Target, Elongin-B: MDVFLMIRRHKTTIFTDAKESTSVYELKRIVEGILKRPPEDQRLYKDDMELEDMQTLGNCGFTNQTARPQSPGTVGLAFRLSDDSFEQLRMEPFSTPPELPDVMKPQDSGSTGNEQAVQ

Starting binder, a 93-residue minibinder: GTYTYILIFPAKSEKEEELFLKLWEFLQKNIKGKPSFEEIVELIEEFLKREGVSDKDIEKIIKIIKKYKGKPPSLIDQPPSSNVVIFNLRFNN

Here is the predicted structure of the unmutated complex.
């Protein structure tokens, strides 16, 4: 059974297909081919729950009915920073939080997608 | 065997990301068999024209896709300040 995923980290989104029977480790290998980081430097998440290498995507809750081409399942991705630490899981969402007035944020340039939520 | 095409698109806003979600669905529905890279590019151009993307922006998108054909995906030439969308299209021989 096919599943369709968005693998997201910071401002990067990878669209890919897989199978319900694909392992989390195999998905890390797909990420390695694209982003050139080995599986041991990756953590994958569904919501806030870290996925284990030996689990299948189906066992993680990505099914043909929930991870569809028009509505792919989201997999969070975090990279290793050091032998002892990984970065915090962070994804820039499609929707942004409410913006603060610019007069209260004297920023020279630091625009992010957050200021675009009004539209 | 298996072969893949990796397509890299810059995206600056939520509306562009929604466009790429629709493109992803369009490609999954319309690619059959063993597509050539050129067939994939033609489908992308068709979709973008239908969605009202300007010819200038379409040309820019296609140049980026061709630039990364056959190369490891790299963001060295793109500033990290923009959103990046990557399509990993996998096919069996």
């Amino acid at each position: 059974m096919d599943v369709f995923l968005m693998i997201r980290r910071h401002k990067t989104t990878i669209f890919t297909d897989a199978k319900e029977s694909t392992s989390v480790y195999e998905l890390k290998r797909i990420v390695e081919g694209i982003l050139k980081r080995p599986p041991e430097d990756q953590r994958l998440y569904k919501d806030d729950m870290e996925l284990e290498d030996m689990q299948t995507l189906g066992n993680c809750g990505f099914t043909n009915q929930t991870a569809r081409p028009q509505s792919p399942g989201t997999v969070g991705l975090a990279f290793r920073l050091s032998d002892d630490s990984f970065e915090q899981l962070r994804m820039e969402p499609f929707s942004t939080p409410p913006e603060l007035p610019d007069v209260m944020k004297p920023q020279d340039s630091g625009s992010t997608g957050n200021e675009q939520a009004v539209q | 065997g298996t072969y893949t095409y990796i397509l890299i698109f810059p995206a600056k806003s939520e509306k562009e990301e929604e466009l790429f979600l629709k493109l992803w669905e369009f490609l999954q529905k319309n690619i059959k068999g063993k597509p050539s890279f050129e067939e994939i590019v033609e489908l992308i151009e068709e979709f973008l024209k239908r969605e009202g993307v300007s010819d200038k922006d379409i040309e820019k998108i296609i140049k980026i896709i061709k630039k990364y054909k056959g190369k490891p995906p790299s963001l060295i030439d793109q500033p990290p300040s923009s959103n990046v969308v990557i399509f990993n299209l996998r096919f069996n021989n």

The site centred on the Elongin-B strand from T12 to A18, flanked by F4, helix residues I30, I34 and L35, and loops bearing K11, P69, Q70 and E92 to F94. The binder's second strand paired with this strand through backbone hydrogen bonds, while its first helix lay across target F4, F15, P69 and F94. All structures and binding effects were computed, not measured.

In round 1, N83Q left computed binding unchanged. The longer amide on the binder's second strand packed against target K11 as asparagine had, though the pose shifted.

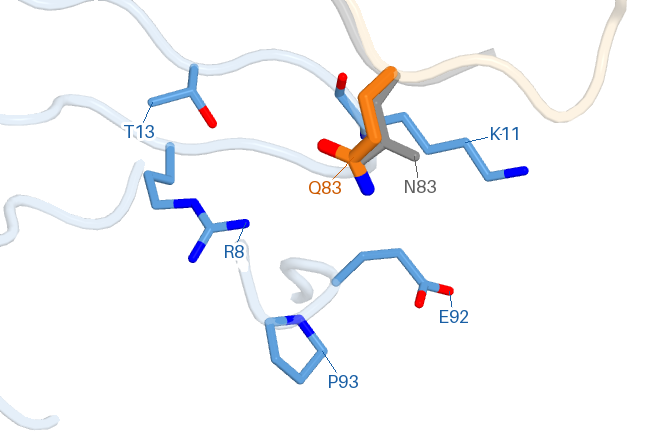
N83Q near target K11 and E92, with the old side chain gray, the new one orange and target residues blue. Dashes in these pictures mark polar contacts in a single prediction; the description keeps to bonds found in a majority of the models.

Round 2, I6L/L21N/E25M, was predicted to diminish binding. On the binder, L6 settled against target I34 and M25 kept target P69 and Q70, while N21 held target F15 but lost P72. A polar amide may suit that greasy patch poorly, but no edit was isolated.

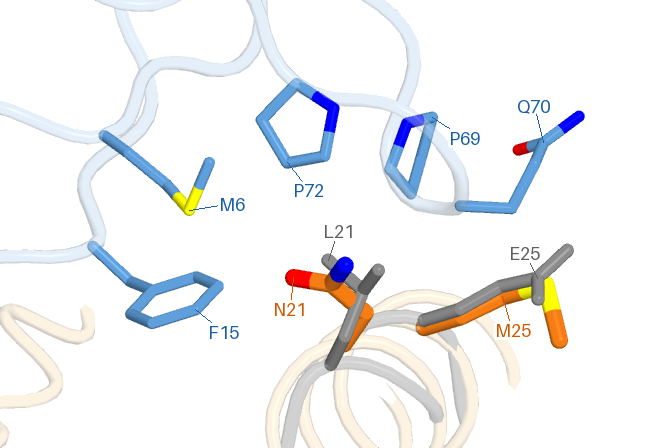
L21N and E25M with target F15, P69, Q70 and P72.

With R90Y in round 3, computed binding went down. Arginine, on the second strand, had made a salt bridge with target D17 and a hydrogen bond to its backbone. The neutral tyrosine only grazed D17, and new packing elsewhere apparently did not compensate.

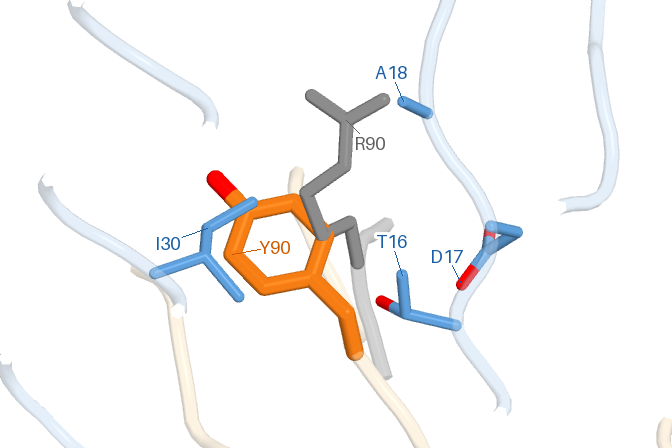
R90Y with target T16, D17 and I30.

Round 4's E17Y/Q28E/N83D made the design far less likely to bind, by the model. The original residues had touched target F94, F4, P69 and K11. The variant could not be placed reliably, so there were no new contacts to explain the drop.

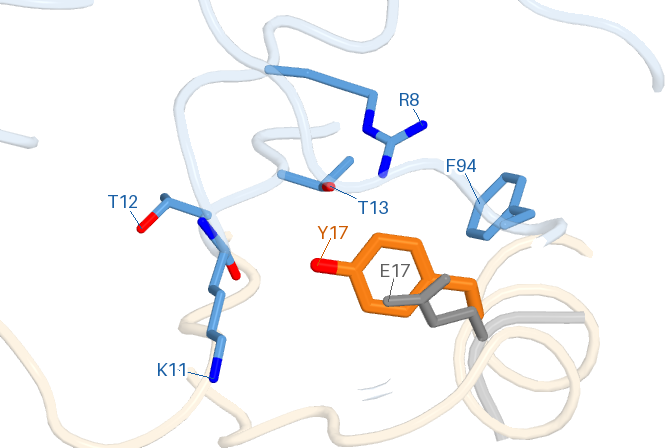
E17Y, overlaid on the earlier pose, with target T13 and F94.

P73D, in round 5, made no real difference to predicted binding. Proline in this binder loop had skimmed target G33, I34 and K36, whereas aspartate formed a salt bridge with K36. Such a pair at the rim may gain little over contact with water.

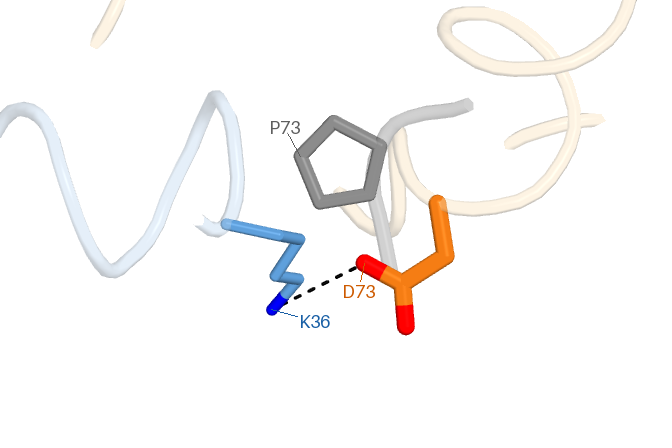
P73D with target K36.

Computed binding also held level with V84I in round 6. Both residues bonded to target K11 and T13 through the backbone, which an extra methyl group did not disturb.

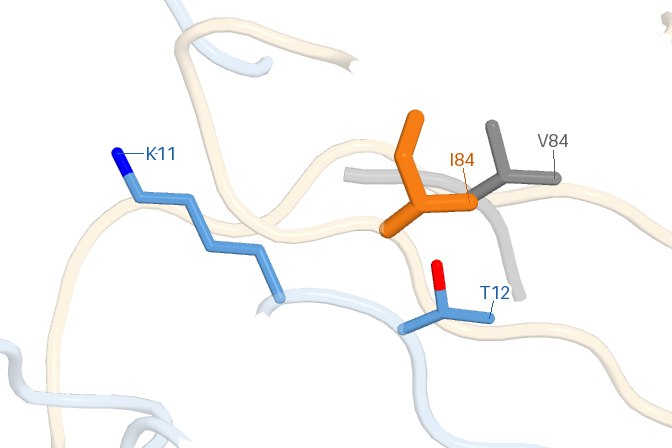
V84I with target K11 and T12.

Round 7, E17M, was predicted to boost binding and became the running best. This first-helix position packed on target F94 before and after, and in the shifted pose binder N83 also reached F94. Flexible, nonpolar methionine probably suited the aromatic ring better than a charged glutamate.

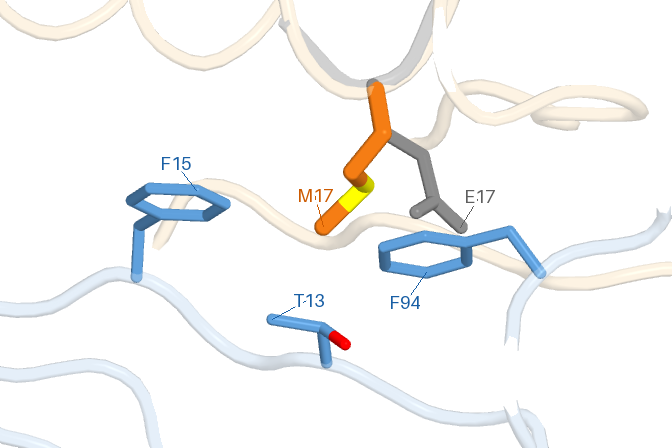
E17M with target T13, F15 and F94.

In round 8, D57F/K60E/N83G left computed binding about where it was. Binder positions 57 and 60, on the third helix, had no lasting contact with the target. Glycine gave up the packing on target K11 and F94, while binder V84 gained contact with target T12.

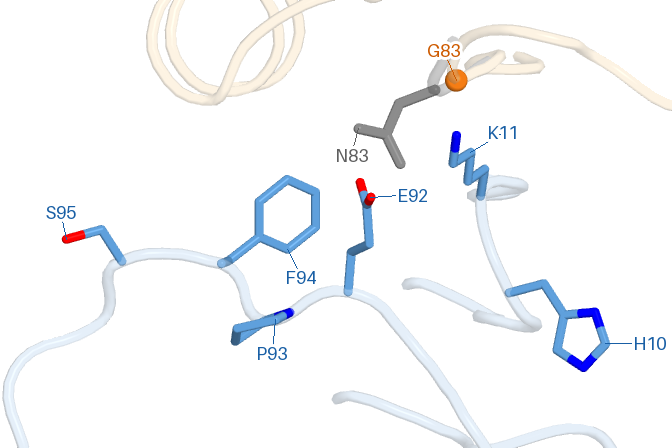
N83G with target K11, E92 and F94.

Computed binding fell with M17N/L19F/F20Y in round 9. Binder F19 stayed off the target and Y20 only brushed target F15. Asparagine still touched target F94, but trading methionine for a short polar group plausibly cost more than a new salt bridge from binder E14 to target R8 returned.

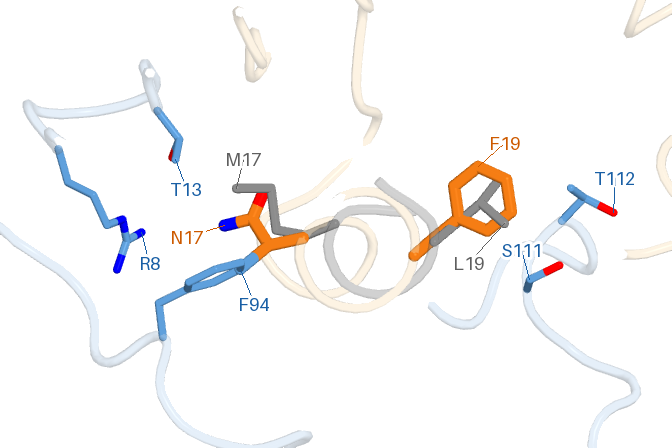
M17N and L19F with target R8, T13 and F94.

Round 10 tried E25L/D57N/R90K, and the design was less likely to bind, by the model. Binder L25 added contact with target F4, but its helix neighbours W24 and Q28 lost target P69, and Q28 lost F4 too. Lysine at 90 kept the charge without arginine's hydrogen bond to the target D17 backbone, and position 57 stayed out of contact. Either set of losses could have mattered.

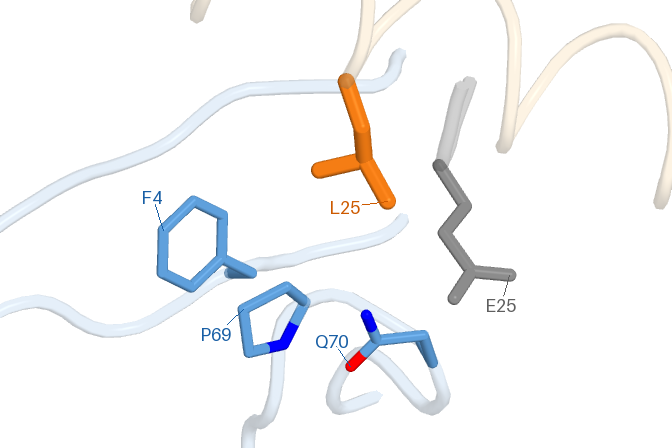
E25L with target F4, P69 and Q70.

E14R/E25A/N88D had no clear effect on predicted binding in round 11. Binder R14 packed on target F94, and even the small A25 still touched target P69 and Q70. Aspartate, shaped much like asparagine, preserved position 88's bonds to target F15 and T16 and its packing on I34. Binder R90 exchanged its hydrogen bond to target D17 for packing on I30.

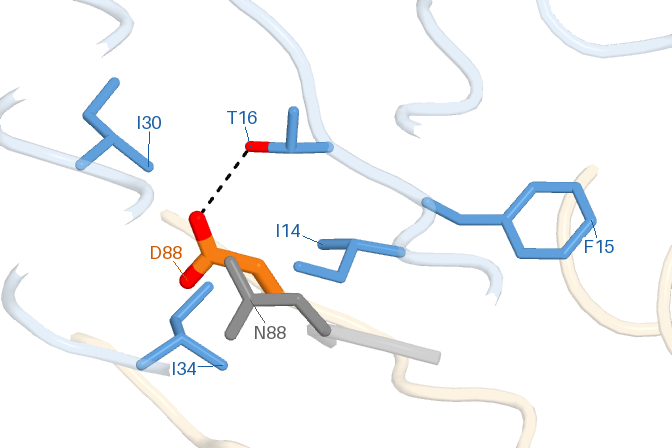
N88D with target F15, T16 and I34.

Round 12's K60H left computed binding flat, consistent with a third-helix position where neither side chain held on to the target.

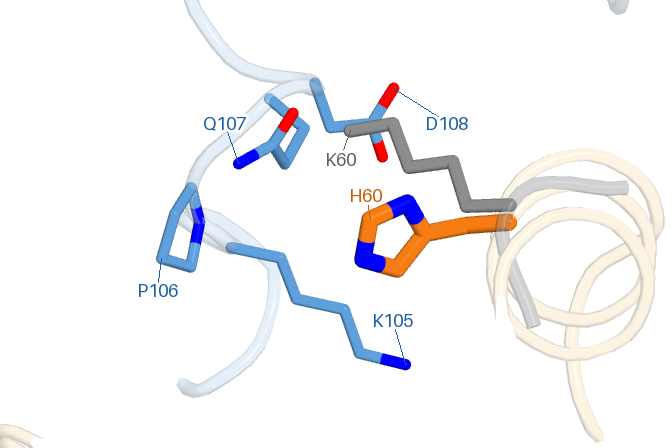
K60H with target K105 to D108.

N83E, in round 13, was predicted to diminish binding. Asparagine had packed on target K11 and F94, while glutamate barely reached K11. Glycine had shed the same contacts in round 8 without a net penalty, so the negative charge, close to target E92, was the likelier cause.

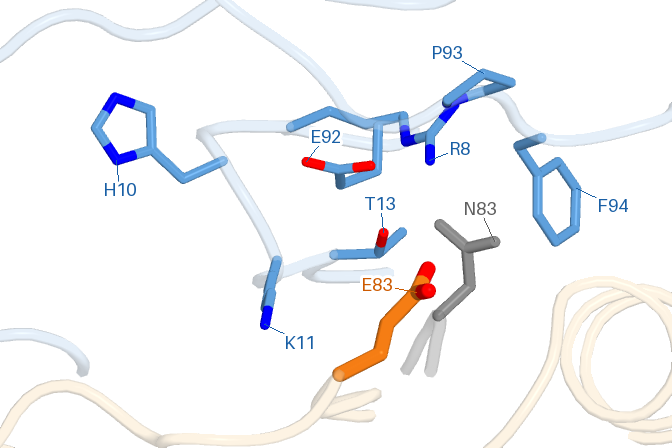
N83E with target K11, E92 and F94.

With I6N/L21A/N83H in round 14, computed binding went up, and this design became the running best. Histidine kept target K11 and F94 and added E92, perhaps because its ring offered a broader surface without a negative charge. Binder A21 retained target F15 but not P72, N6 grazed target I34 as isoleucine had, and W24 lost target P69. The gain could not be assigned to one edit, but contact with P72 looked dispensable.

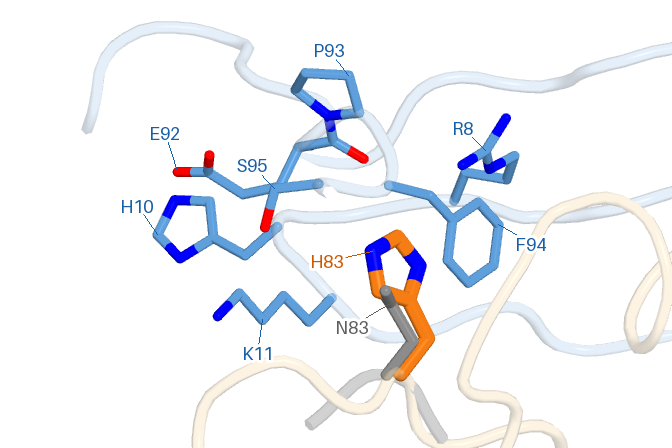
N83H with target K11, E92 and F94.

In round 15, F20Y did not move predicted binding. Neither ring at this first-helix position made steady contact with the target, so the added hydroxyl had no evident partner.

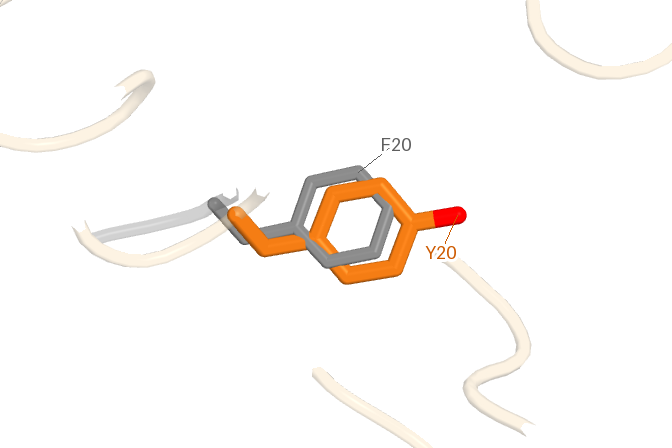
F20Y, with no target residue near enough to be drawn.

Round 16, N6W/S13I/W24Y, lowered computed binding. Binder Y24 kept tryptophan's packing on target F4, F15 and T16 and added hydrogen bonds to D17. Binder W6 packed on target G33 and I34, and I13 skimmed target F94. The pose shifted, however, parting binder E25 from target Q70 and Q28 from F4, so the new contacts may have come at the cost of the helix's fit.

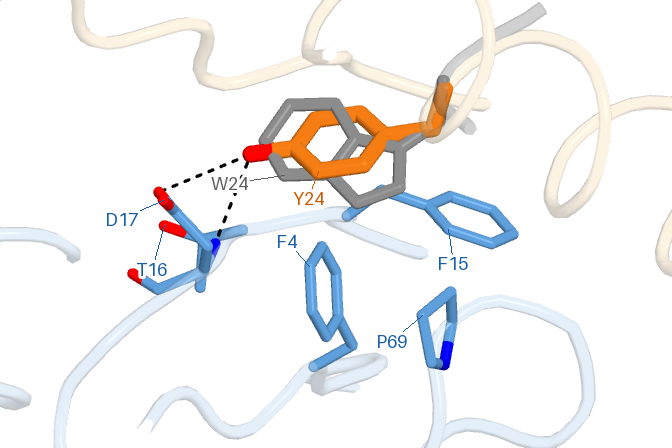
W24Y with target F4, F15, T16 and D17.

K12Y/E25I/N88T, in round 17, was predicted to diminish binding sharply. Binder T88 still bonded to target F15 and T16 but no longer packed on I34. Binder I25 traded target Q70 for F4, which binder Q28 lost, and position 12 still only brushed target F94. Branching near the backbone may have fitted poorly at 25 or 88, though the contacts did not explain so large a drop.

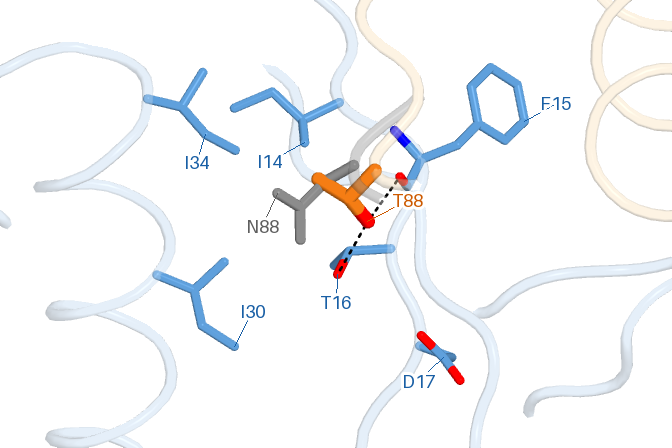
N88T with target F15, T16 and I34.

Computed binding went down steeply with A21D/E25D/I86D in round 18. Both helix aspartates came away from the target. Binder D86 kept its backbone pairing with target T13 but lost that with F15, along with isoleucine's packing on I14 and I34, and binder R90 lost its salt bridge to target D17. Placing short, charged side chains against nonpolar surfaces probably unsettled both helix and strand.

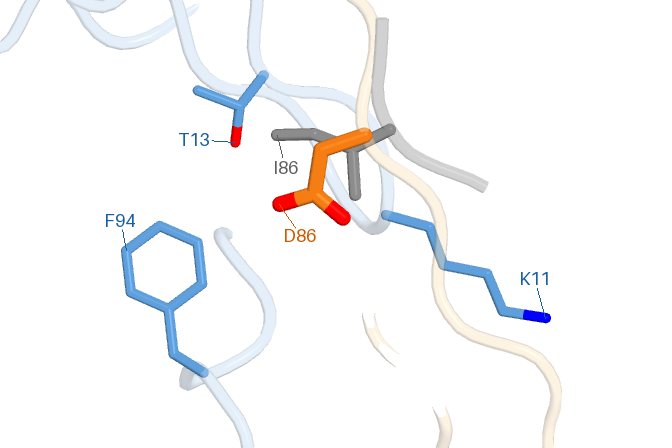
I86D with target K11, T13 and F94.

The best design overall came from round 14. It carried I6N/E17M/L21A/N83H and was more likely to bind than the start, by the model, with a confidently predicted interface.

Final binder: GTYTYNLIFPAKSEKEMELFAKLWEFLQKNIKGKPSFEEIVELIEEFLKREGVSDKDIEKIIKIIKKYKGKPPSLIDQPPSSHVVIFNLRFNN

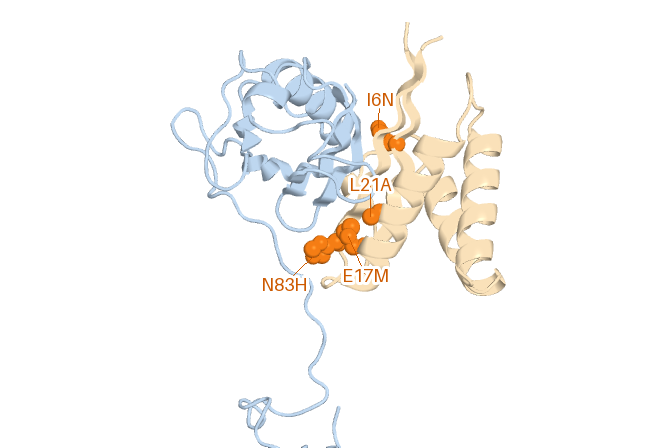
The final complex, with the target pale blue, the binder pale orange and side chains that differ from the start as orange spheres.

Overall, the predictions favored a binder strand paired with target K11, T13 and F15 through positions 84, 86 and 88. Along it they favored nonpolar side chains at 85 and 87 over target F15, isoleucine at 86 against target I14 and I34, asparagine or perhaps aspartate at 88 for target T16, and arginine at 90 for target D17. Histidine at 83 fitted among target K11, E92 and F94, although its contribution was never isolated.

On the helix, they favored methionine at 17, which finally packed on target T13, F15 and F94, and a large aromatic at 24, tryptophan in the best design, over target F4, F15 and T16. Alanine sufficed at 21, and binder E25 and Q28 covered target P69, Q70 and F4. The clearest things to avoid were glutamate at 83 and tyrosine in place of R90. Combined edits also argued against aspartate on the nonpolar contacts at 21 and 86 and, less certainly, threonine at 88. Single edits at the rim or away from the target brought no predicted gain.